The target is pyrimidine/purine nucleoside phosphorylase from Gammaproteobacteria.

Target sequence (residues cited without a prefix): MPEINQYFDGQVVSIAYQGEHLATTVGVMQSGRYTFNTTQHETMSIIDGEVRVKFAQHTEFTRFSSGSQFQVEADSQFDIEVLRPSAYLCTYS

Starting antibody Fv (heavy chain H: and light chain L:, each numbered sequentially): VH: QVQLQQSGAEVKKPGESLKISCKGSGYISNDQYNGWVRQMPGKGLEWMGIIFLDDSDTRYSPSFQGQVTISADKSISTAYMQWSSLKASDTAMYYCAREEDDPRSRSSGRSYTGFAIWGQGTMVTVSS VL: DIQMTQSPSTLSASVGDRVTITCRASQSVNNNLAWYQQKPGKAPKLLIYQASTLQSGVPSRFSGSESGTEFTLTISSLQPDDFATYYCQQTFYLEFTFGQGTKLEIK

The two are predicted to dock like this:
Amino acid sequence: MPEINQYFDGQVVSIAYQGEHLATTVGVMQSGRYTFNTTQHETMSIIDGEVRVKFAQHTEFTRFSSGSQFQVEADSQFDIEVLRPSAYLCTYS
Amino acid sequence: QVQLQQSGAEVKKPGESLKISCKGSGYISNDQYNGWVRQMPGKGLEWMGIIFLDDSDTRYSPSFQGQVTISADKSISTAYMQWSSLKASDTAMYYCAREEDDPRSRSSGRSYTGFAIWGQGTMVTVSS
Amino acid sequence: DIQMTQSPSTLSASVGDRVTITCRASQSVNNNLAWYQQKPGKAPKLLIYQASTLQSGVPSRFSGSESGTEFTLTISSLQPDDFATYYCQQTFYLEFTFGQGTKLEIK
């Protein structure tokens, strides 16, 4: 059984598995605000939804919608506002 | 201390335009929603809409879509609501409100906390 | 379209009473519900957010709870300052819908 992870009182739920090349999670986020911390470099793909993201040391949010992607360095932090329920795929490298 | 100061009471005739304001003072971040709430005389609170000050993303209650325009000038921490043509039924108290910043935690997220900070209200009277 | 239904519309009580006010959401909002107090001529005051978390400065006699889509505001021992109108509000979706209000009157 793939590992199931819950965050923020169940507002974010993900399923982890080993992809062909990278450790991978697929998840769903309810609308709301979240702060994520990274230990590895992450590539996050928005499959269905809309979010705005403020990266560490940035002062502005950037919007990402279905079919878009962003990256976050290892040992970093980002703030994300999920504007409507959203699905994502995240790879770790 | 964060405060919201609204523009003063208005007495208007039907068909006139109006723009009211809500200015924040104290520490005001641009990553919070400013909301507008109507209260008709003797009635309850009605959420009208919100605006995200950072990018001016605006969301309206279905009951108010197309009835008012919500806008903001983040450089002076001010939100606005305007009518192009007032009706007698627009007579009401109009509050602006916003969330209080939650202390950020490395291990926790932030959710919507509701409106912790309220302006004093702007009474709008529209009569022929 | 999230609807928030409060009950009762009016509640009469005496100082010292334990009172409860309920609010039902038309669909799940998880724990994202706020409670407000409003006195005549004044702006609303946030009492509780996230269903059960007291806002800073709110007396501990106020508490909130949830069960599914039903939320309850409780005042454990009513004080003279508590006679007001109370509103719930869902804060889960960006449609920050209010309930219709409950007027708490002195008996």

The structures and binding effects below come from a prediction model, so they are informed estimates and none has been measured.

The first design carries H:Y33R+H:D55S+H:E99V, and its predicted affinity is far below that of the starting Fv, our reference. In the reference, H:Y33 of CDR-H1 packs against R33 and E81 and hydrogen-bonds to R52 and E81. H:D55 of CDR-H2 forms salt bridges with R52 and R63, and H:E99 of CDR-H3 forms one with R33. The mutant cannot be placed reliably on the target. Removing two acids and adding an arginine probably suits this arginine-rich surface poorly, but we cannot divide the blame among three mutations.

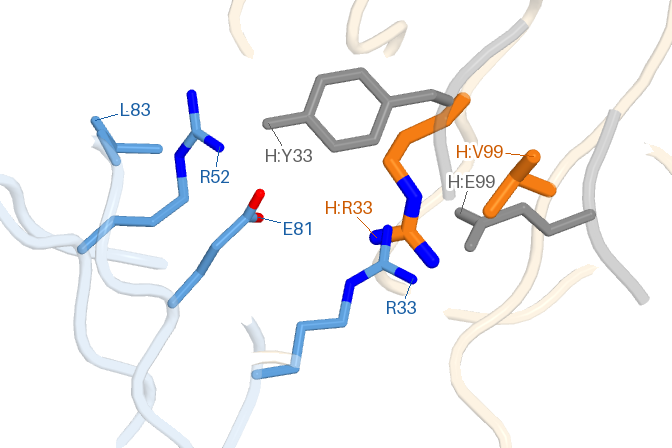
H:Y33R and H:E99V near target R33, R52, E81 and L83, with old side chains in gray, new ones in orange and the target in blue. Dashes in these pictures mark polar contacts in a single prediction; the description keeps to bonds found in a majority of the models.

For H:F52S+H:D57S+H:G109Y, the predicted outcome is a large loss of affinity. In CDR-H2, H:F52 normally lies against R52 and F61, while H:D57 pairs with R52 and R63. H:G109, in CDR-H3, only grazes F8, R33 and Y34. No dependable pose emerges for the mutant. Two small serines give up both an aromatic surface and a charge beside R52, which may explain the loss, although the new tyrosine could also contribute.

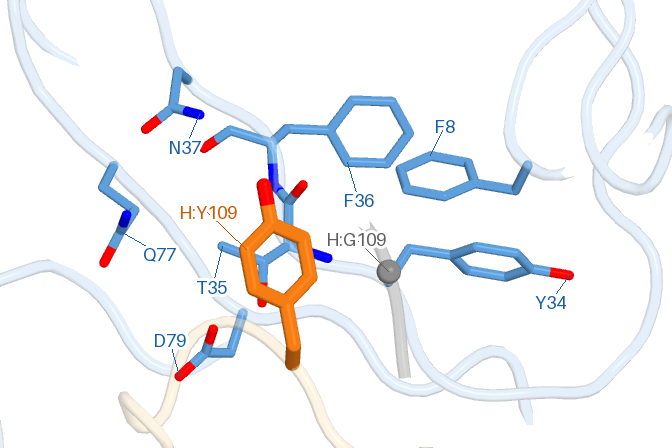
H:G109Y with nearby target residues, including F8, Y34, T35 and D79.

Next is L:F92L, whose modelled binding is on par with that of the reference. This CDR-L3 residue just brushes S31, on a target loop, whether it is phenylalanine or leucine. Exchanging one hydrophobic side chain for another presumably matters little with so little contact. We keep the phenylalanine.

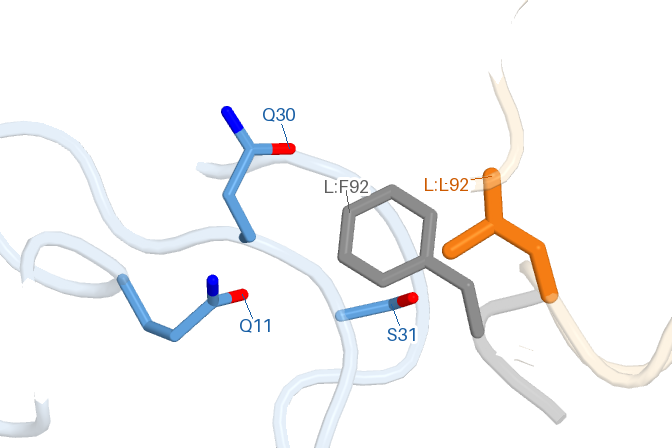
L:F92L beside target Q11, Q30 and S31.

With H:D55V+H:R59L+H:Y112H, predicted binding goes down sharply. Replacing H:R59 in CDR-H2 removes a positive charge close to R63, which by itself might be welcome. However, valine cannot make the salt bridges of H:D55, and histidine is shorter than H:Y112, the CDR-H3 residue that packs against R33 and E81 and hydrogen-bonds to E81. The mutant's placement is uncertain, but those losses plausibly outweigh any relief from repulsion.

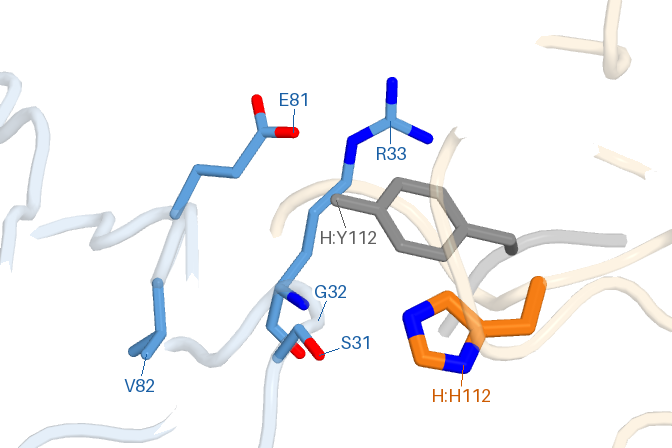
H:Y112H with target S31, G32, R33, E81 and V82.

For H:R104H+H:G109Y+H:S111I, the computed verdict is worse than the reference. All three sites are in CDR-H3 and do little at the interface: H:R104 has no consistent partner, H:G109 makes only glancing contact, and H:S111 skims R33. Even so, the mutant has no reliable pose, and lost contacts do not explain why. Bulkier residues might alter the shape of the loop.

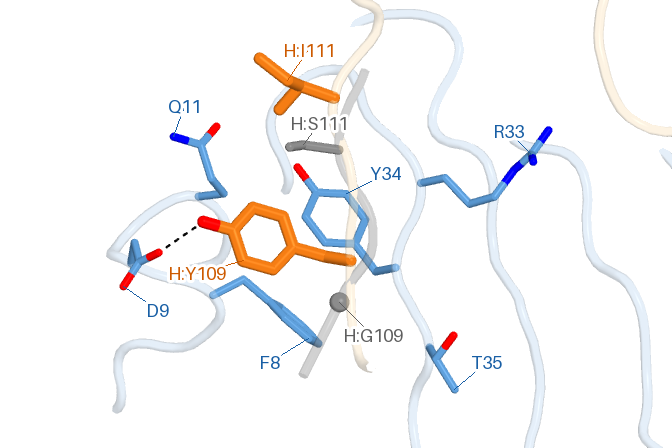
H:G109Y and H:S111I near target residues including F8, R33, Y34 and T35.

The interaction made by H:Y33Q+H:R59S+H:S107A is predicted to be much weaker than the reference's, and its geometry is unresolved. Glutamine can form hydrogen bonds, but it lacks the ring that H:Y33 lays against R33 and E81. H:R59S removes the like charge near R63, and H:S107 in CDR-H3 has no lasting contact to lose. The tyrosine is the natural suspect, though this design does not isolate it.

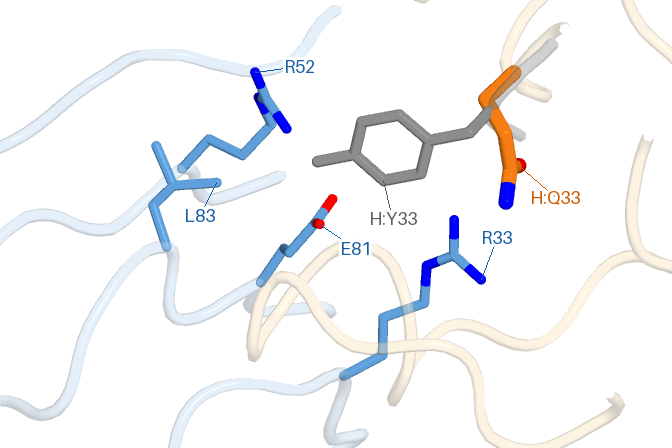
H:Y33Q among target R33, R52, E81 and L83.

The single mutation H:R104M leaves predicted affinity flat. Neither arginine nor methionine holds a contact with the target from this part of CDR-H3. The positive charge appears dispensable, but removing it gains nothing, so the starting Fv remains the reference.

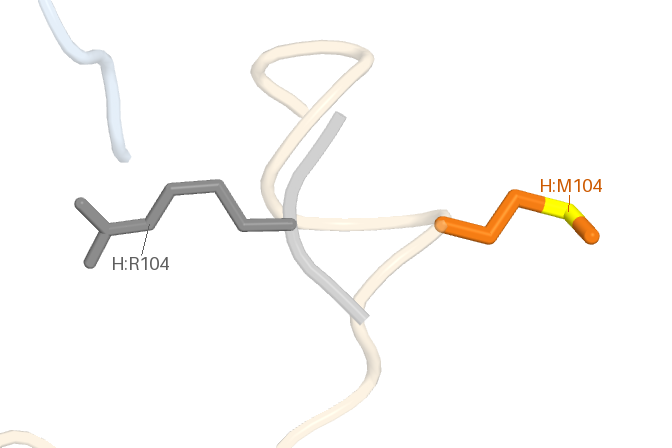
H:R104M, with no target residue close enough to be drawn.

For H:E99D, the prediction is a large loss of affinity, and the binder no longer settles into a trustworthy pose. Here we can assign the effect to one residue. Aspartate keeps the negative charge but is one methylene shorter than glutamate, so the salt bridge to R33 probably depends on reach. This also fits the earlier design containing H:E99V, where the side chain is both short and uncharged.

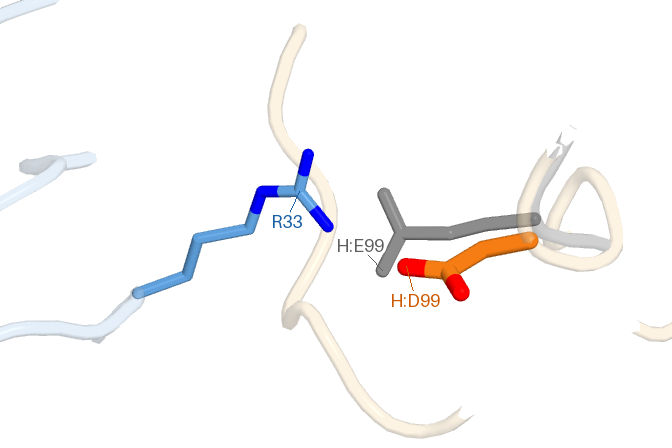
H:E99D and target R33.

Now consider L:F96W, whose computed binding is stronger than that of the reference. The phenylalanine in CDR-L3 makes no stable target contact, whereas the tryptophan packs against R33. A broad indole ring is a good partner for arginine and seems to close a gap that the smaller ring leaves open.

The pose also shifts. H:D31 in CDR-H1 gains packing with E60 and a hydrogen bond to the F61 backbone, and H:R59 bonds to the L83 backbone. In exchange, H:Y33 loses its hold on E81 and H:F52 leaves F61. The benefit may therefore reflect this rearrangement as well as the new ring. The L:F96W design becomes the reference.

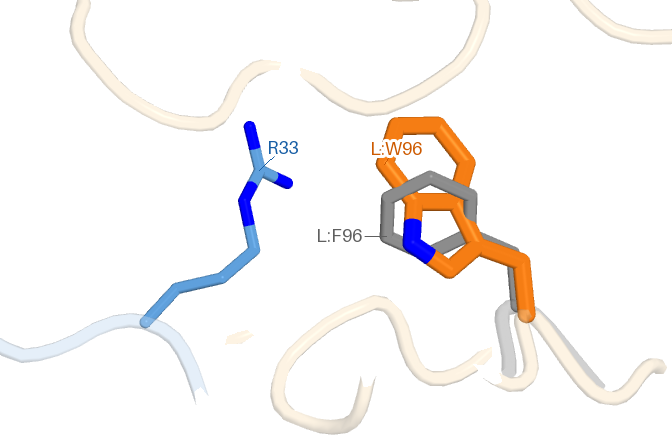
L:F96W and target R33.

When H:Y33H is added, predicted binding falls steeply. The reference tyrosine packs against R33 and hydrogen-bonds to R52, while the histidine mutant has no well-defined pose. Histidine is aromatic and polar too, but it is smaller and cannot put a hydrogen-bonding group as far out as the tyrosine hydroxyl. The site probably needs a full-sized ring and a polar tip together, a combination that arginine and glutamine also lack.

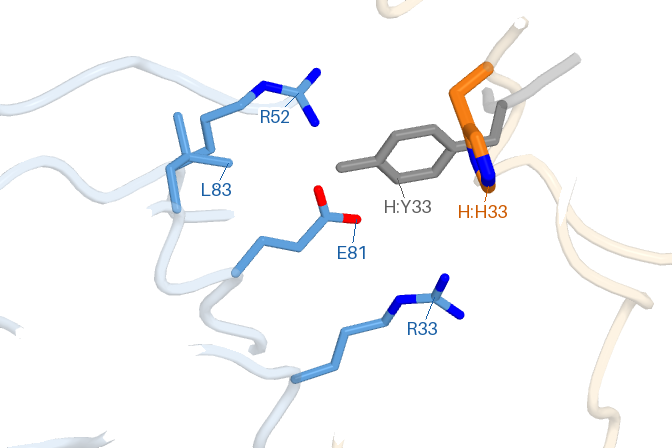
H:Y33H with target R33, R52, E81 and L83.

For H:G109Y alone, the model finds no real difference from the reference. The glycine has no persistent contact in this pose, and the tyrosine only just reaches D79. The pose shifts, and H:R106 no longer sits near the like-charged K54, yet there is no net gain. The loop evidently has room for a ring in this background, but the ring finds little to rest on. The mutation is set aside.

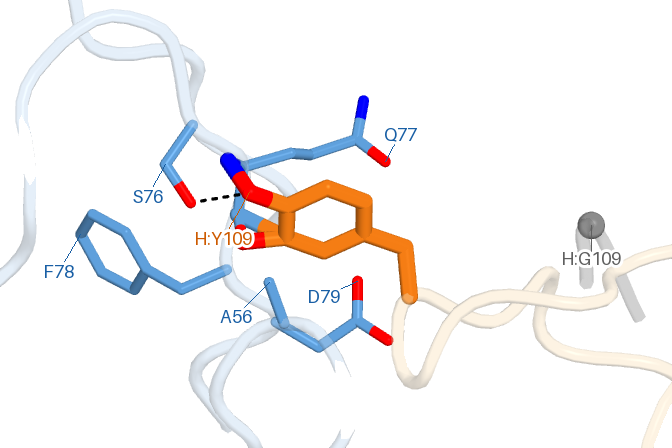
H:G109Y near target A56, S76, Q77, F78 and D79.

The H:Y33V+H:R59Y+H:E99D variant is expected to lose a great deal of strength against the reference, and its position on the target is unclear. Valine offers neither the ring nor the hydroxyl that H:Y33 presents to R33 and R52. H:R59Y replaces the arginine that now bonds to the L83 backbone, and H:E99D shortens the acid that pairs with R33. Since H:E99D was very damaging by itself in the starting Fv, we learn little here about tyrosine at H:59.

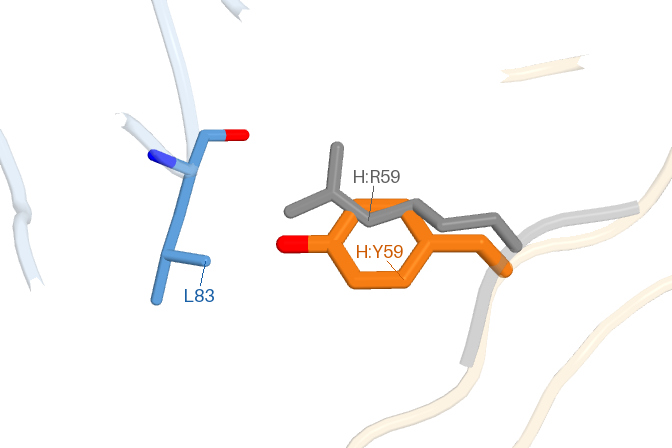
H:R59Y beside target L83.

With L:N32R, predicted affinity is up. The asparagine in CDR-L1 makes only faint contact with R33, but the longer arginine hydrogen-bonds to the R33 backbone and to T35 on the same strand. Adding a positive charge near a target arginine might look risky. Its partners, however, are uncharged polar groups, which suit a long hydrogen-bond donor.

The heavy chain adjusts as well. H:Y33 recovers its hydrogen bond to E81, H:Y112 trades packing on E81 for hydrogen bonds to T35 and D79, and H:R106 is no longer close to K54. These changes may share in the gain. The reference now carries L:N32R+L:F96W.

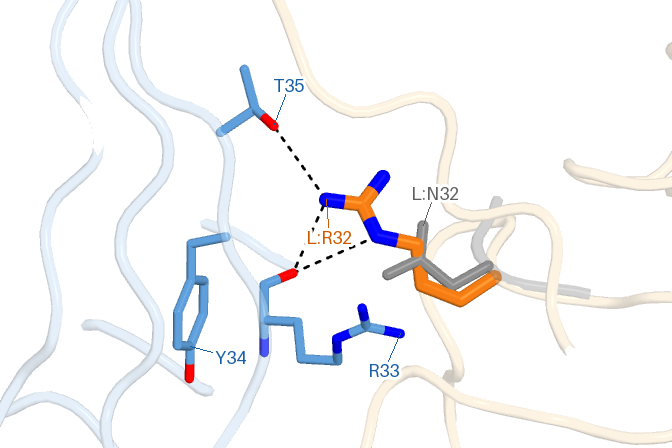
L:N32R with target R33, Y34 and T35.

For H:S108N, we get no appreciable change in predicted affinity. The serine in CDR-H3 has no regular partner, and the asparagine lightly touches A56 and Q77. H:P103 gains packing on T59, but H:Y112 loses its bond to T35 and H:R106 returns to the vicinity of K54. These effects may roughly cancel, and the reference is unchanged.

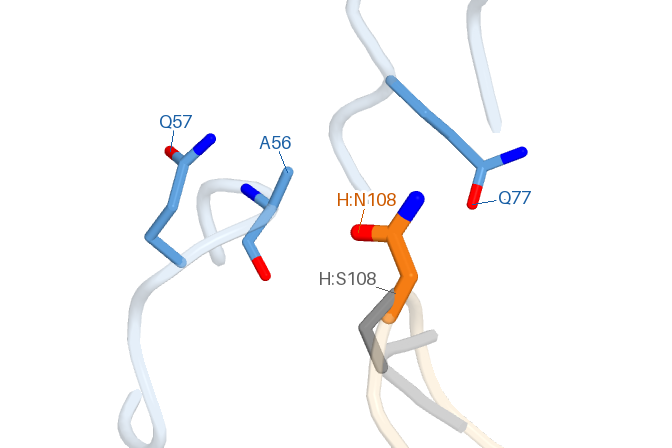
H:S108N near target A56, Q57 and Q77.

We turn to H:D57Y+H:S108N+H:G109Y, whose modelled binding is stronger than that of the reference. H:D57 gives up its salt bridge with R52, and the tyrosine instead packs on L83 and hydrogen-bonds to its backbone. H:R59 loses its own bond to that backbone, and H:Y33 stops packing on R33. In CDR-H3, where serine and glycine made almost no contact, H:N108 forms a backbone hydrogen bond with K54 and packs on H58, while H:Y109 lies against A56 and Q77.

Both CDR-H3 mutations were neutral when tried singly. They may cooperate to seat the loop, or H:D57Y may supply much of the gain, but it is never tested alone. Notice also that H:57 can do without its charge. Tyrosine provides replacement contacts that the serine tried earlier probably cannot. All three mutations are kept.

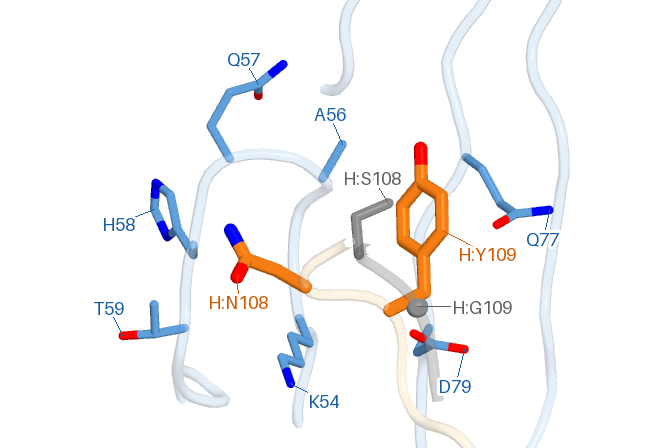
H:S108N and H:G109Y with target residues including K54, A56, H58 and Q77.

This design, H:D57Y+H:S108N+H:G109Y+L:N32R+L:F96W, is the best overall. It is predicted to bind far better than the starting Fv, and its interface is modelled with confidence.

Final sequence: VH: QVQLQQSGAEVKKPGESLKISCKGSGYISNDQYNGWVRQMPGKGLEWMGIIFLDDSYTRYSPSFQGQVTISADKSISTAYMQWSSLKASDTAMYYCAREEDDPRSRSNYRSYTGFAIWGQGTMVTVSS VL: DIQMTQSPSTLSASVGDRVTITCRASQSVNNRLAWYQQKPGKAPKLLIYQASTLQSGVPSRFSGSESGTEFTLTISSLQPDDFATYYCQQTFYLEWTFGQGTKLEIK

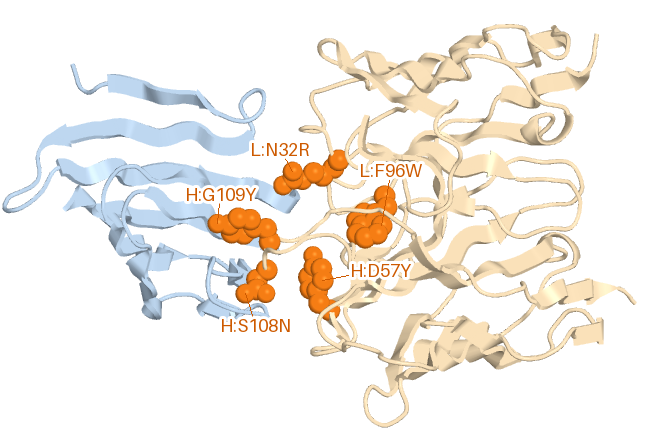
The whole final complex, with the target in pale blue, the binder in pale orange and side chains that differ from the start as orange spheres.

The predictions favor a binder that surrounds R33 and engages its strand. That calls for a full-length glutamate at H:99 for the salt bridge, a large aromatic ring at L:96, and a long donor such as arginine at L:32 for the R33 backbone and T35. Tyrosine is favored at H:33, where it ends up packing on and bonding to E81. Single mutations support all four choices. H:Y112 adds packing on R33 and bonds to T35 and D79, while L:F92 now rests on F8, R33 and Y34, so its earlier tolerance of leucine may no longer hold.

With less direct evidence, the models favor acids facing the other basic residues, H:D55 for R52 and R63 and H:D101 for K54, along with the ring of H:F52 against R52. Around the edge, they favor H:Y57 on L83 together with H:N108 and H:Y109 near K54, A56, H58 and Q77, best treated as a set. They argue against shortening H:E99, replacing H:Y33, or stripping several acidic and aromatic contacts at once, and they offer little reward for isolated changes that leave a side chain at the fringe of the target.